Molybdenum cofactor biosynthesis protein B from Staphylococcus aureus was the target of a 121-residue nanobody.

Target sequence: MGEHQNVKLNRTVKAAVLTVSDTRDFVTDKGGQCVRQLLQADDVEVSDAHYTIVKDEKVAITTQVKKWLEEDIDVIITTGGTGIAQRDVTIEAVKPLLTKEIEGFGELFRYLSYVEDVGTRALLSRAVAGTVNNKLIFSIPGSTGAVKLALEKLIKPELNHLIHELTK

Starting nanobody: EVQLLESGGGLVQPGGSLRLSCAASGFTSSSYVDSWVRQAPGKGPEWVSGILYNGSFIYYADSVKGRFTISRDNSKNTLYLQMNSLRAEDTAVYYCARIEFSGGWIMRVYRGQGTLVTVSS

The predicted pose of the binder on its target:
């Protein structure tokens, strides 16, 4: 992250965005829209077919993620369903799919959230990152504050490097 | 008793360099982020850099990228910040901080007393 330079890929990075919410739709999903916009600002492709919303149900989450894992995309970002309530099941759905977990992502996210954004509310936020074959998965909270923090401070700075490491 | 003890601050001219150190003692956790946090006069704290306990993530604020390097010497339980190409806006009290994670939910935040860095002609 520090001395790692901007890695350039000879192709467009393709991403999928999954919002996990019982209550949001495409008009009200500010978190998922924010993820898409932040990725597109770095020329990461997020097509309409690769942005969708599912309910806070493990089967709904895993079905959509597994479908995208078979497609020509490099990274899946899920947003929402990461708190501590009974229906917050995104971590429980996604973590078992990972071949390798990127250790410390959740810890660093909570640290940055604590210091820069929400104080003690950071204790309630879970996040996970990892790989499945040659693809990345990040699961992050759904608020626009959490989305900006994760994308700008953790994901976007390392995305090309991580993809390069997976495909070399 | 846990302790974080900063050293290496001082007065330096613009363009100069300083190396800050933070000696950690008394900690037993194996899951933590070590960081440098600075507070300039009249401003809130700014997270400058962080390093995960296993070295797998290193983070820098945009304001210091390319000029500052965070590192650890695990054999000495010591955190470092090499600060090069210093500017007047880097003037601040620099704090060493450790956030420990346990039980998945618990964050314990430790912060040293700070060391003053003044960048002035």
């Amino acid at each position: 992250m520090g001395e790692h330079q901007n890695v350039k890929l000879n192709r467009t990075v393709k991403a999928a965005v999954l919002t996990v919410s019982d209550t949001r739709d495409f008009v009200t999903d500010k978190g998922g829209q924010c993820v898409r916009q932040l990725l597109q600002a770095d020329d990461v492709e997020v097509s309409d077919a690769h942005y969708t919303i599912v309910k806070d149900e493990k089967v709904a989450i895993t079905t959509q993620v597994k479908k995208w894992l078979e497609e020509d995309i490099d990274v899946i970002i899920t947003t929402g369903g990461t708190g501590i309530a009974q229906r917050d099941v995104t971590i429980e759905a996604v973590k078992p799919l990972l071949t390798k977990e990127i250790e410390g992502f959740g810890e660093l996210f909570r640290y940055l959230s604590y210091v820069e954004d929400v104080g003690t509310r950071a204790l309630l936020s879970r996040a996970v990152a990892g790989t499945v074959n040659n693809k990345l998965i990040f699961s992050i909270p759904g608020s626009t504050g959490a989305v900006k923090l994760a994308l700008e401070k953790l994901i976007k700075p390392e995305l090309n490097h991580l993809i390069h490491e997976l495909t070399k | 008793e846990v302790q974080l003890l900063e050293s290496g601050g001082g007065l330096v001219q613009p363009g100069g360099s300083l190396r800050l150190s933070c000696a950690a003692s008394g900690f037993t956790s194996s899951s933590y982020v070590d960081s440098w946090v600075r507070q300039a006069p009249g401003k809130g704290p700014e997270w400058v850099s962080g390093i995960l306990y296993n070295g797998s993530f290193i983070y820098y604020a945009d304001s210091v990228k390319g000029r500052f390097t965070i590192s650890r010497d695990n054999s000495k339980n010591t955190l470092y910040l090499q600060m090069n190409s210093l500017r007047a806006e880097d003037t601040a009290v620099y704090y060493c901080a450790r956030i420990e994670f346990s039980g998945g939910w618990i964050m314990r935040v430790y912060r040293g007393q700070g060391t003053l860095v003044t960048v002035s002609s």

The site was a largely helical surface, where the target's Leu108, Tyr111, Tyr114 and Val115 offered nonpolar and aromatic side chains beside the charged Glu107 and Arg110. The nanobody met it with all three complementarity-determining regions (CDRs) and framework Trp47. Numbering is sequential along each chain and follows no antibody scheme. All structures and effects described here came from computation, not experiment.

## Design 1: S35F

Ser35 in CDR1 lay against the target's Tyr111 and hydrogen-bonded to it. Predicted affinity for S35F was compromised, and the starting design remained the current lead. The variant could not be placed reliably on the target. Phenylalanine lacks a hydroxyl and may also have been too bulky.

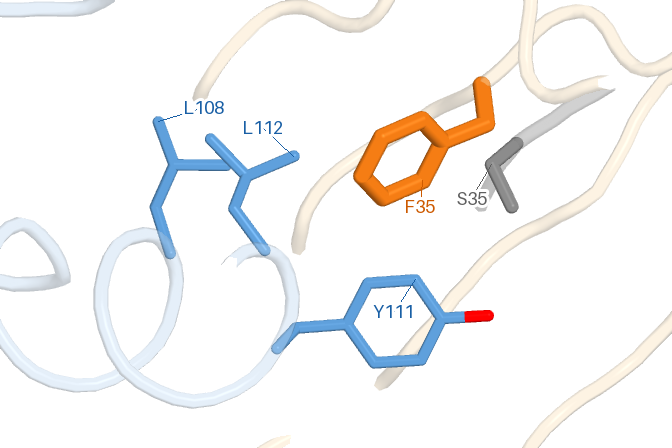
S35F is shown with the old side chain gray, the new one orange, and target residues Leu108, Tyr111 and Leu112 blue. These views use one predicted model apiece and draw its polar contacts as dashes; the description keeps to bonds found in a majority of the models.

## Design 2: L52F

Leu52 in CDR2 rested on the target's Gly104. What L52F produced was weaker predicted binding, and the design was set aside. No dependable binding orientation emerged; perhaps the ring fitted poorly in this otherwise unchanged nanobody.

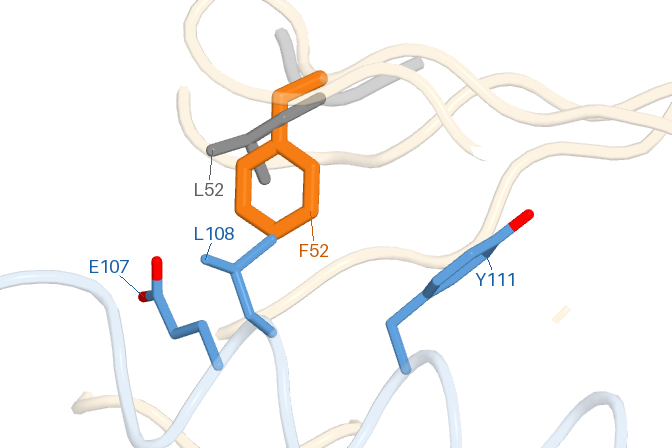
L52F is shown near target Glu107, Leu108 and Tyr111, with the old binder laid onto the new pose.

## Design 3: S29F, L52F and I99V

Here L52F was combined with S29F in CDR1 and I99V in CDR3. Ser29 had no steady partner, while Leu52 touched the target's Gly104 and Ile99 its Tyr111. When these substitutions were introduced, predicted binding improved greatly, and this design became the current lead.

The nanobody shifted. Phe52 reached target Leu108 as well as Gly104, Val99 stayed on Tyr111, and Phe29 made no steady contact. Binder Ser31 gained a hydrogen bond to target Glu107. Binder Phe57 exchanged target Ile102 for Leu112, Tyr59 exchanged Lys153 for Tyr111, and Val33 lost Leu108. Since L52F alone had fared worse, one or both companions mattered, possibly because the smaller valine let the interface resettle.

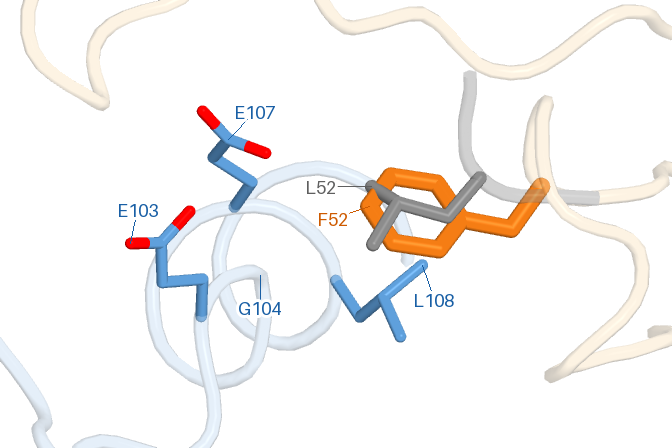
L52F is shown with target Glu103, Gly104, Glu107 and Leu108.

## Design 4: F57L

Phe57 in CDR2 nestled against the target's Leu108, Leu112 and Leu154. Should F57L be made, the prediction ran, recognition would deteriorate sharply. The variant had no reliable placement and was dropped. Leucine is also hydrophobic, so the ring's breadth was probably needed to span this patch.

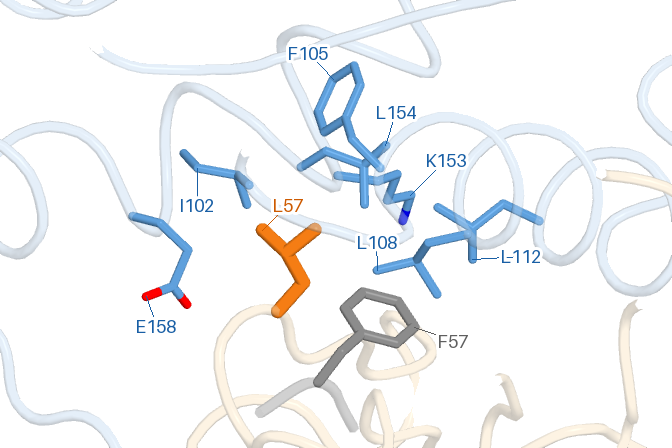
F57L is shown among target residues including Leu108, Leu112 and Leu154.

## Design 5: S35M, I58T and I106V

The binder's Ser35 hydrogen-bonded to target Tyr111, Ile58 grazed target Gly2, and Ile106 leaned on target Tyr114. Predicted affinity for S35M, I58T and I106V together was severely compromised, and none was kept. No trustworthy complex was obtained. Loss of the serine hydroxyl was again a plausible cause, although the effects could not be separated.

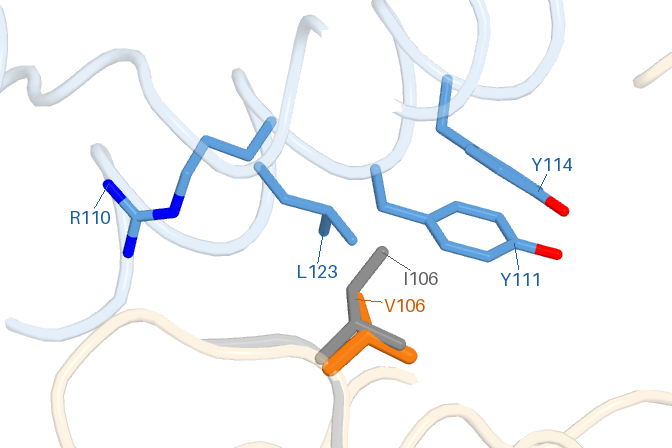
I106V is shown with target Arg110, Tyr111, Tyr114 and Leu123.

## Design 6: W105Y

Trp105 in CDR3 contacted the target's Arg110, Leu123, Leu124 and Arg126. W105Y produced tighter predicted binding and joined the current lead. Tyrosine retained only Arg110, so the contacts did not explain the gain. Tryptophan may have been too large to sit comfortably.

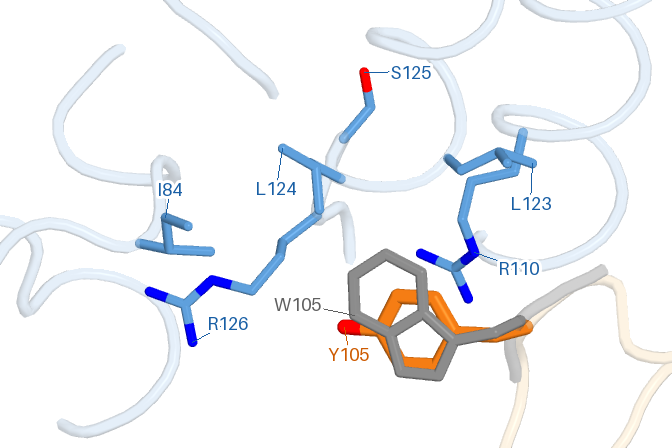
W105Y is shown with target residues including Arg110, Leu123, Leu124 and Arg126.

## Design 7: F52R, S56Y and F101N

The binder's Phe52 covered target Gly104 and Leu108, Ser56 brushed target His4 and Glu158, and Phe101 lay on target Glu107. When F52R, S56Y and F101N were introduced, modelled binding was greatly weakened, and the current lead stood. The variant's orientation was uncertain. Replacing two aromatic rings with charged or polar groups probably removed useful packing.

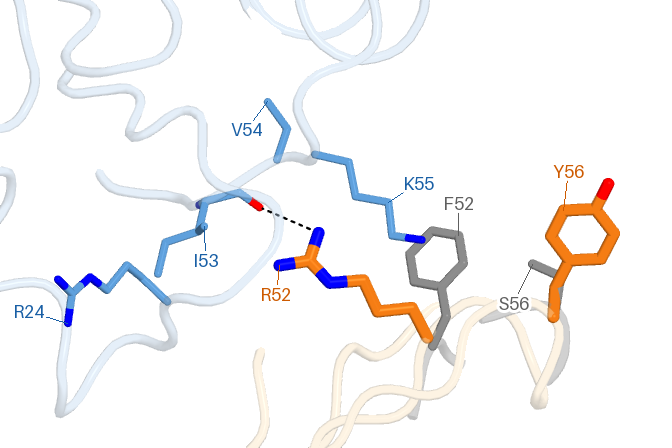
F52R and S56Y are shown near target Arg24, Ile53, Val54 and Lys55, with the old binder laid onto the new pose.

## Design 8: I58F

Ile58 in CDR2 had no persistent contact with the target. With I58F, recognition was expected to continue essentially unaltered, and the substitution was not retained. Phe58 reached target Gly2 and Glu3, while binder Tyr59 hydrogen-bonded to target Glu116 and binder Tyr60 to the backbone of target Met1. Chain ends are often mobile, which may have made contacts there worth little.

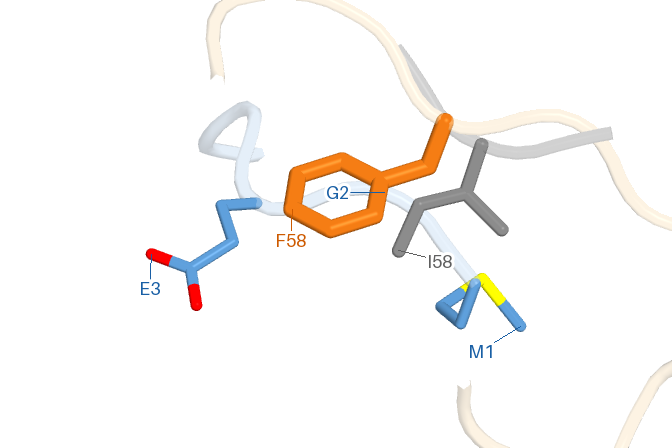
I58F is shown with target Met1, Gly2 and Glu3.

## Design 9: V33F, S35V and G55I

The binder's Val33 and Ser35 both engaged target Tyr111, whereas Gly55 had no steady partner. Computed affinity for V33F, S35V and G55I together fell steeply, and the design was discarded. It found no convincing position. Crowding around Tyr111, the missing hydroxyl or lost glycine flexibility could each have contributed.

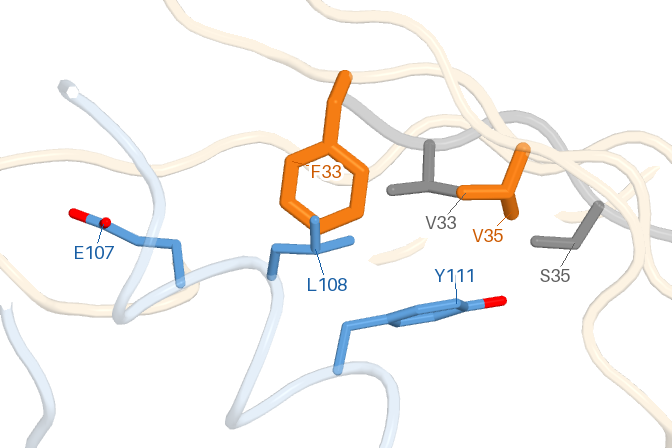
V33F and S35V are shown with target Glu107, Leu108 and Tyr111.

## Design 10: F52L, Y105L and M107L

The binder's Phe52 touched target Gly104 and Leu108, Tyr105 touched target Arg110, and Met107 made no lasting contact. What F52L, Y105L and M107L produced was far weaker predicted binding, so the current lead was kept.

Leu52 lost target Leu108, Leu105 added target Leu124, and Leu107 remained unengaged. Binder Phe57 slipped from target Leu112 and Leu154 toward Ile102, and Tyr59 lost target Glu116. Disturbed CDR2 packing probably outweighed new contacts with target Tyr111.

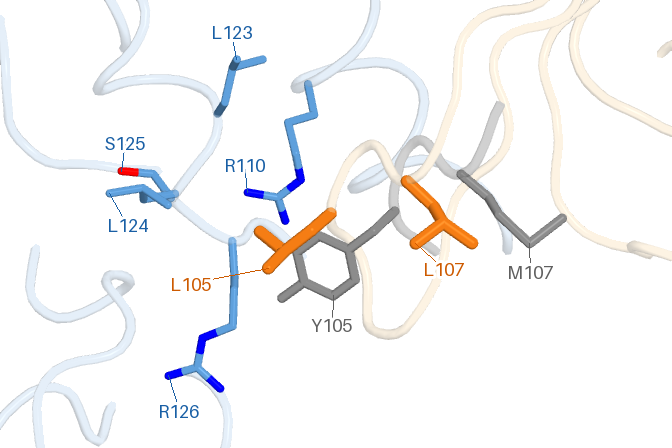
Y105L and M107L are shown with target Arg110 and Leu123 through Arg126.

## Design 11: S31H

Ser31 in CDR1 hydrogen-bonded to the target's Glu107. When S31H was introduced, predicted binding was left essentially unchanged, and serine was retained. Histidine preserved the bond and, along with binder Phe52, packed against Glu107. Either hydrogen-bond donor apparently served.

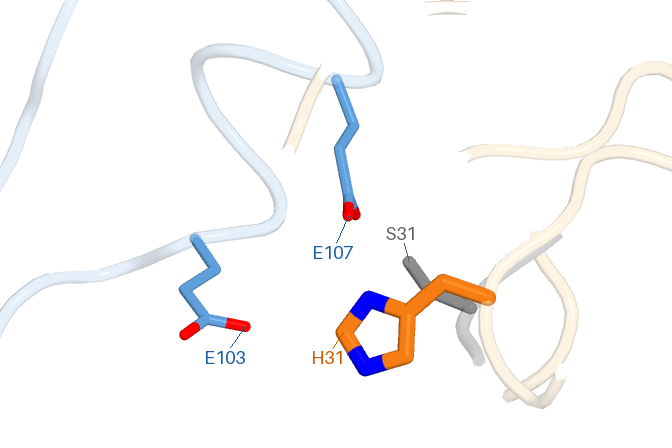
S31H is shown with target Glu103 and Glu107.

## Design 12: G104Y

The binder's own Gly104, in CDR3, made a backbone hydrogen bond to target Arg110. Should G104Y be made, recognition was predicted to stay about the same, and it was not adopted. Tyr104 made no steady contact, and binder Ser31, Tyr105 and Ile106 lost contacts. A new hydrogen bond from binder Tyr53 to target Glu103 may have helped compensate.

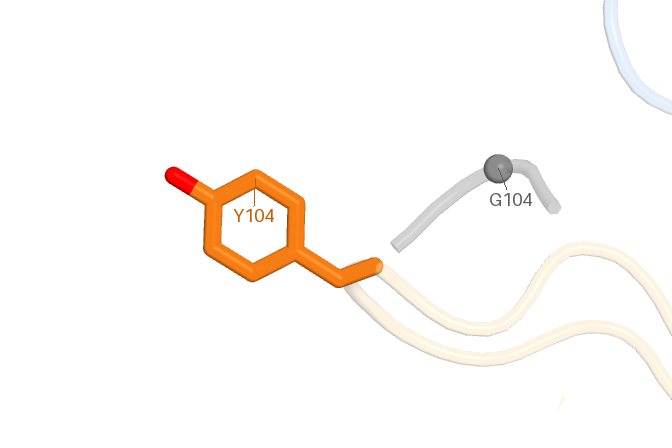
G104Y is shown with the old binder laid onto the new pose and no target residue close enough to draw.

## Design 13: Y105L

Tyr105 in CDR3 rested on the target's Arg110. Predicted affinity for Y105L alone was slightly improved, making this design the current lead. Leucine added target Leu123, Leu124 and Arg126, suggesting that a compact nonpolar side chain suited this patch. Binder Met107 gained target Arg110 and Tyr114 as Ile106 released the latter, and Tyr59 hydrogen-bonded to target Glu116. The loss in design 10 therefore probably involved F52L, M107L or both.

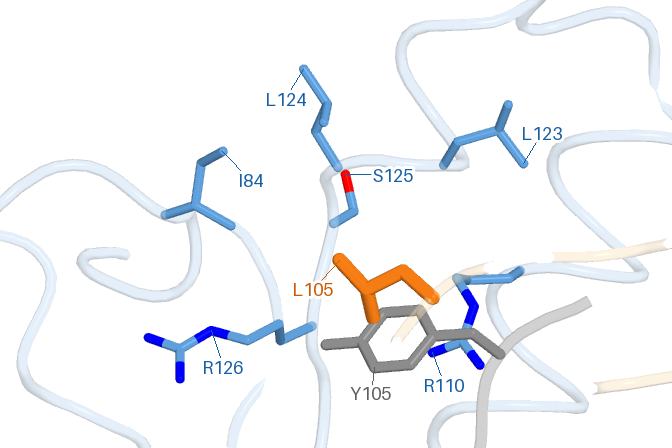
Y105L is shown with target residues including Arg110, Leu123, Leu124 and Arg126.

## Design 14: S31H, V33A and F101V

The binder's Ser31 and Phe101 engaged target Glu107, and Val33 abutted target Tyr111. With S31H, V33A and F101V, recognition was expected to deteriorate greatly, and the design was rejected. No reliable arrangement was found. Because S31H had been tolerated earlier, shrinking one or both nonpolar side chains was the likelier cause.

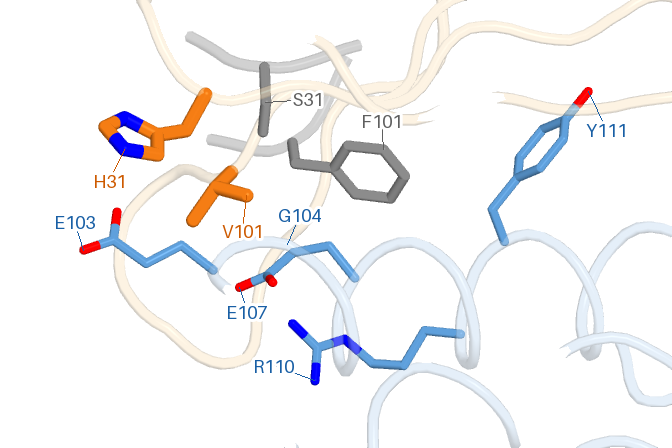
F101V and S31H are shown with target residues including Glu107, Arg110 and Tyr111.

## The nanobody and its interface

Design 13 was the best overall, carrying S29F, L52F, I99V and W105L relative to the start. Its predicted binding was far better than the starting design's, although its interface was modelled with only moderate confidence.

Final sequence: EVQLLESGGGLVQPGGSLRLSCAASGFTFSSYVDSWVRQAPGKGPEWVSGIFYNGSFIYYADSVKGRFTISRDNSKNTLYLQMNSLRAEDTAVYYCARVEFSGGLIMRVYRGQGTLVTVSS

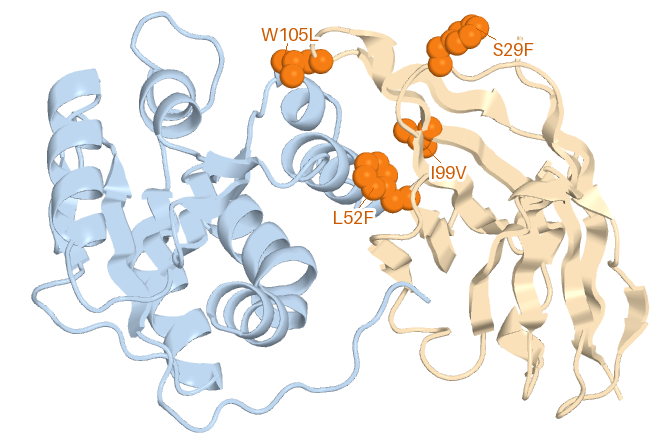
The whole final complex is shown with the target pale blue, the binder pale orange and the side chains that differ from the start as orange spheres.

The predictions favored broad nonpolar contact with the target's helical surface. Its Leu108, Leu112 and Leu154 were better served by phenylalanine than leucine at binder position 57. Phe52 adjoined this patch, but was favored only in the company of S29F and I99V. Around target Tyr111, the preferred arrangement was compact Val33 and Val99, hydrogen-bonding Ser35, and aromatic Trp47 and Tyr59. Target Glu107 was met by Phe101 and a donor at position 31, and target Tyr114 by Met107 and Val109. At binder position 105, leucine was slightly preferred to tyrosine, and tyrosine to tryptophan.

The predictions disfavored replacing Ser35 with larger nonpolar residues. Resizing Val33 or removing the rings at positions 52 and 101 also looked costly, although that evidence came only from combined substitutions. Extra contacts with the target's amino terminus brought no clear predicted benefit.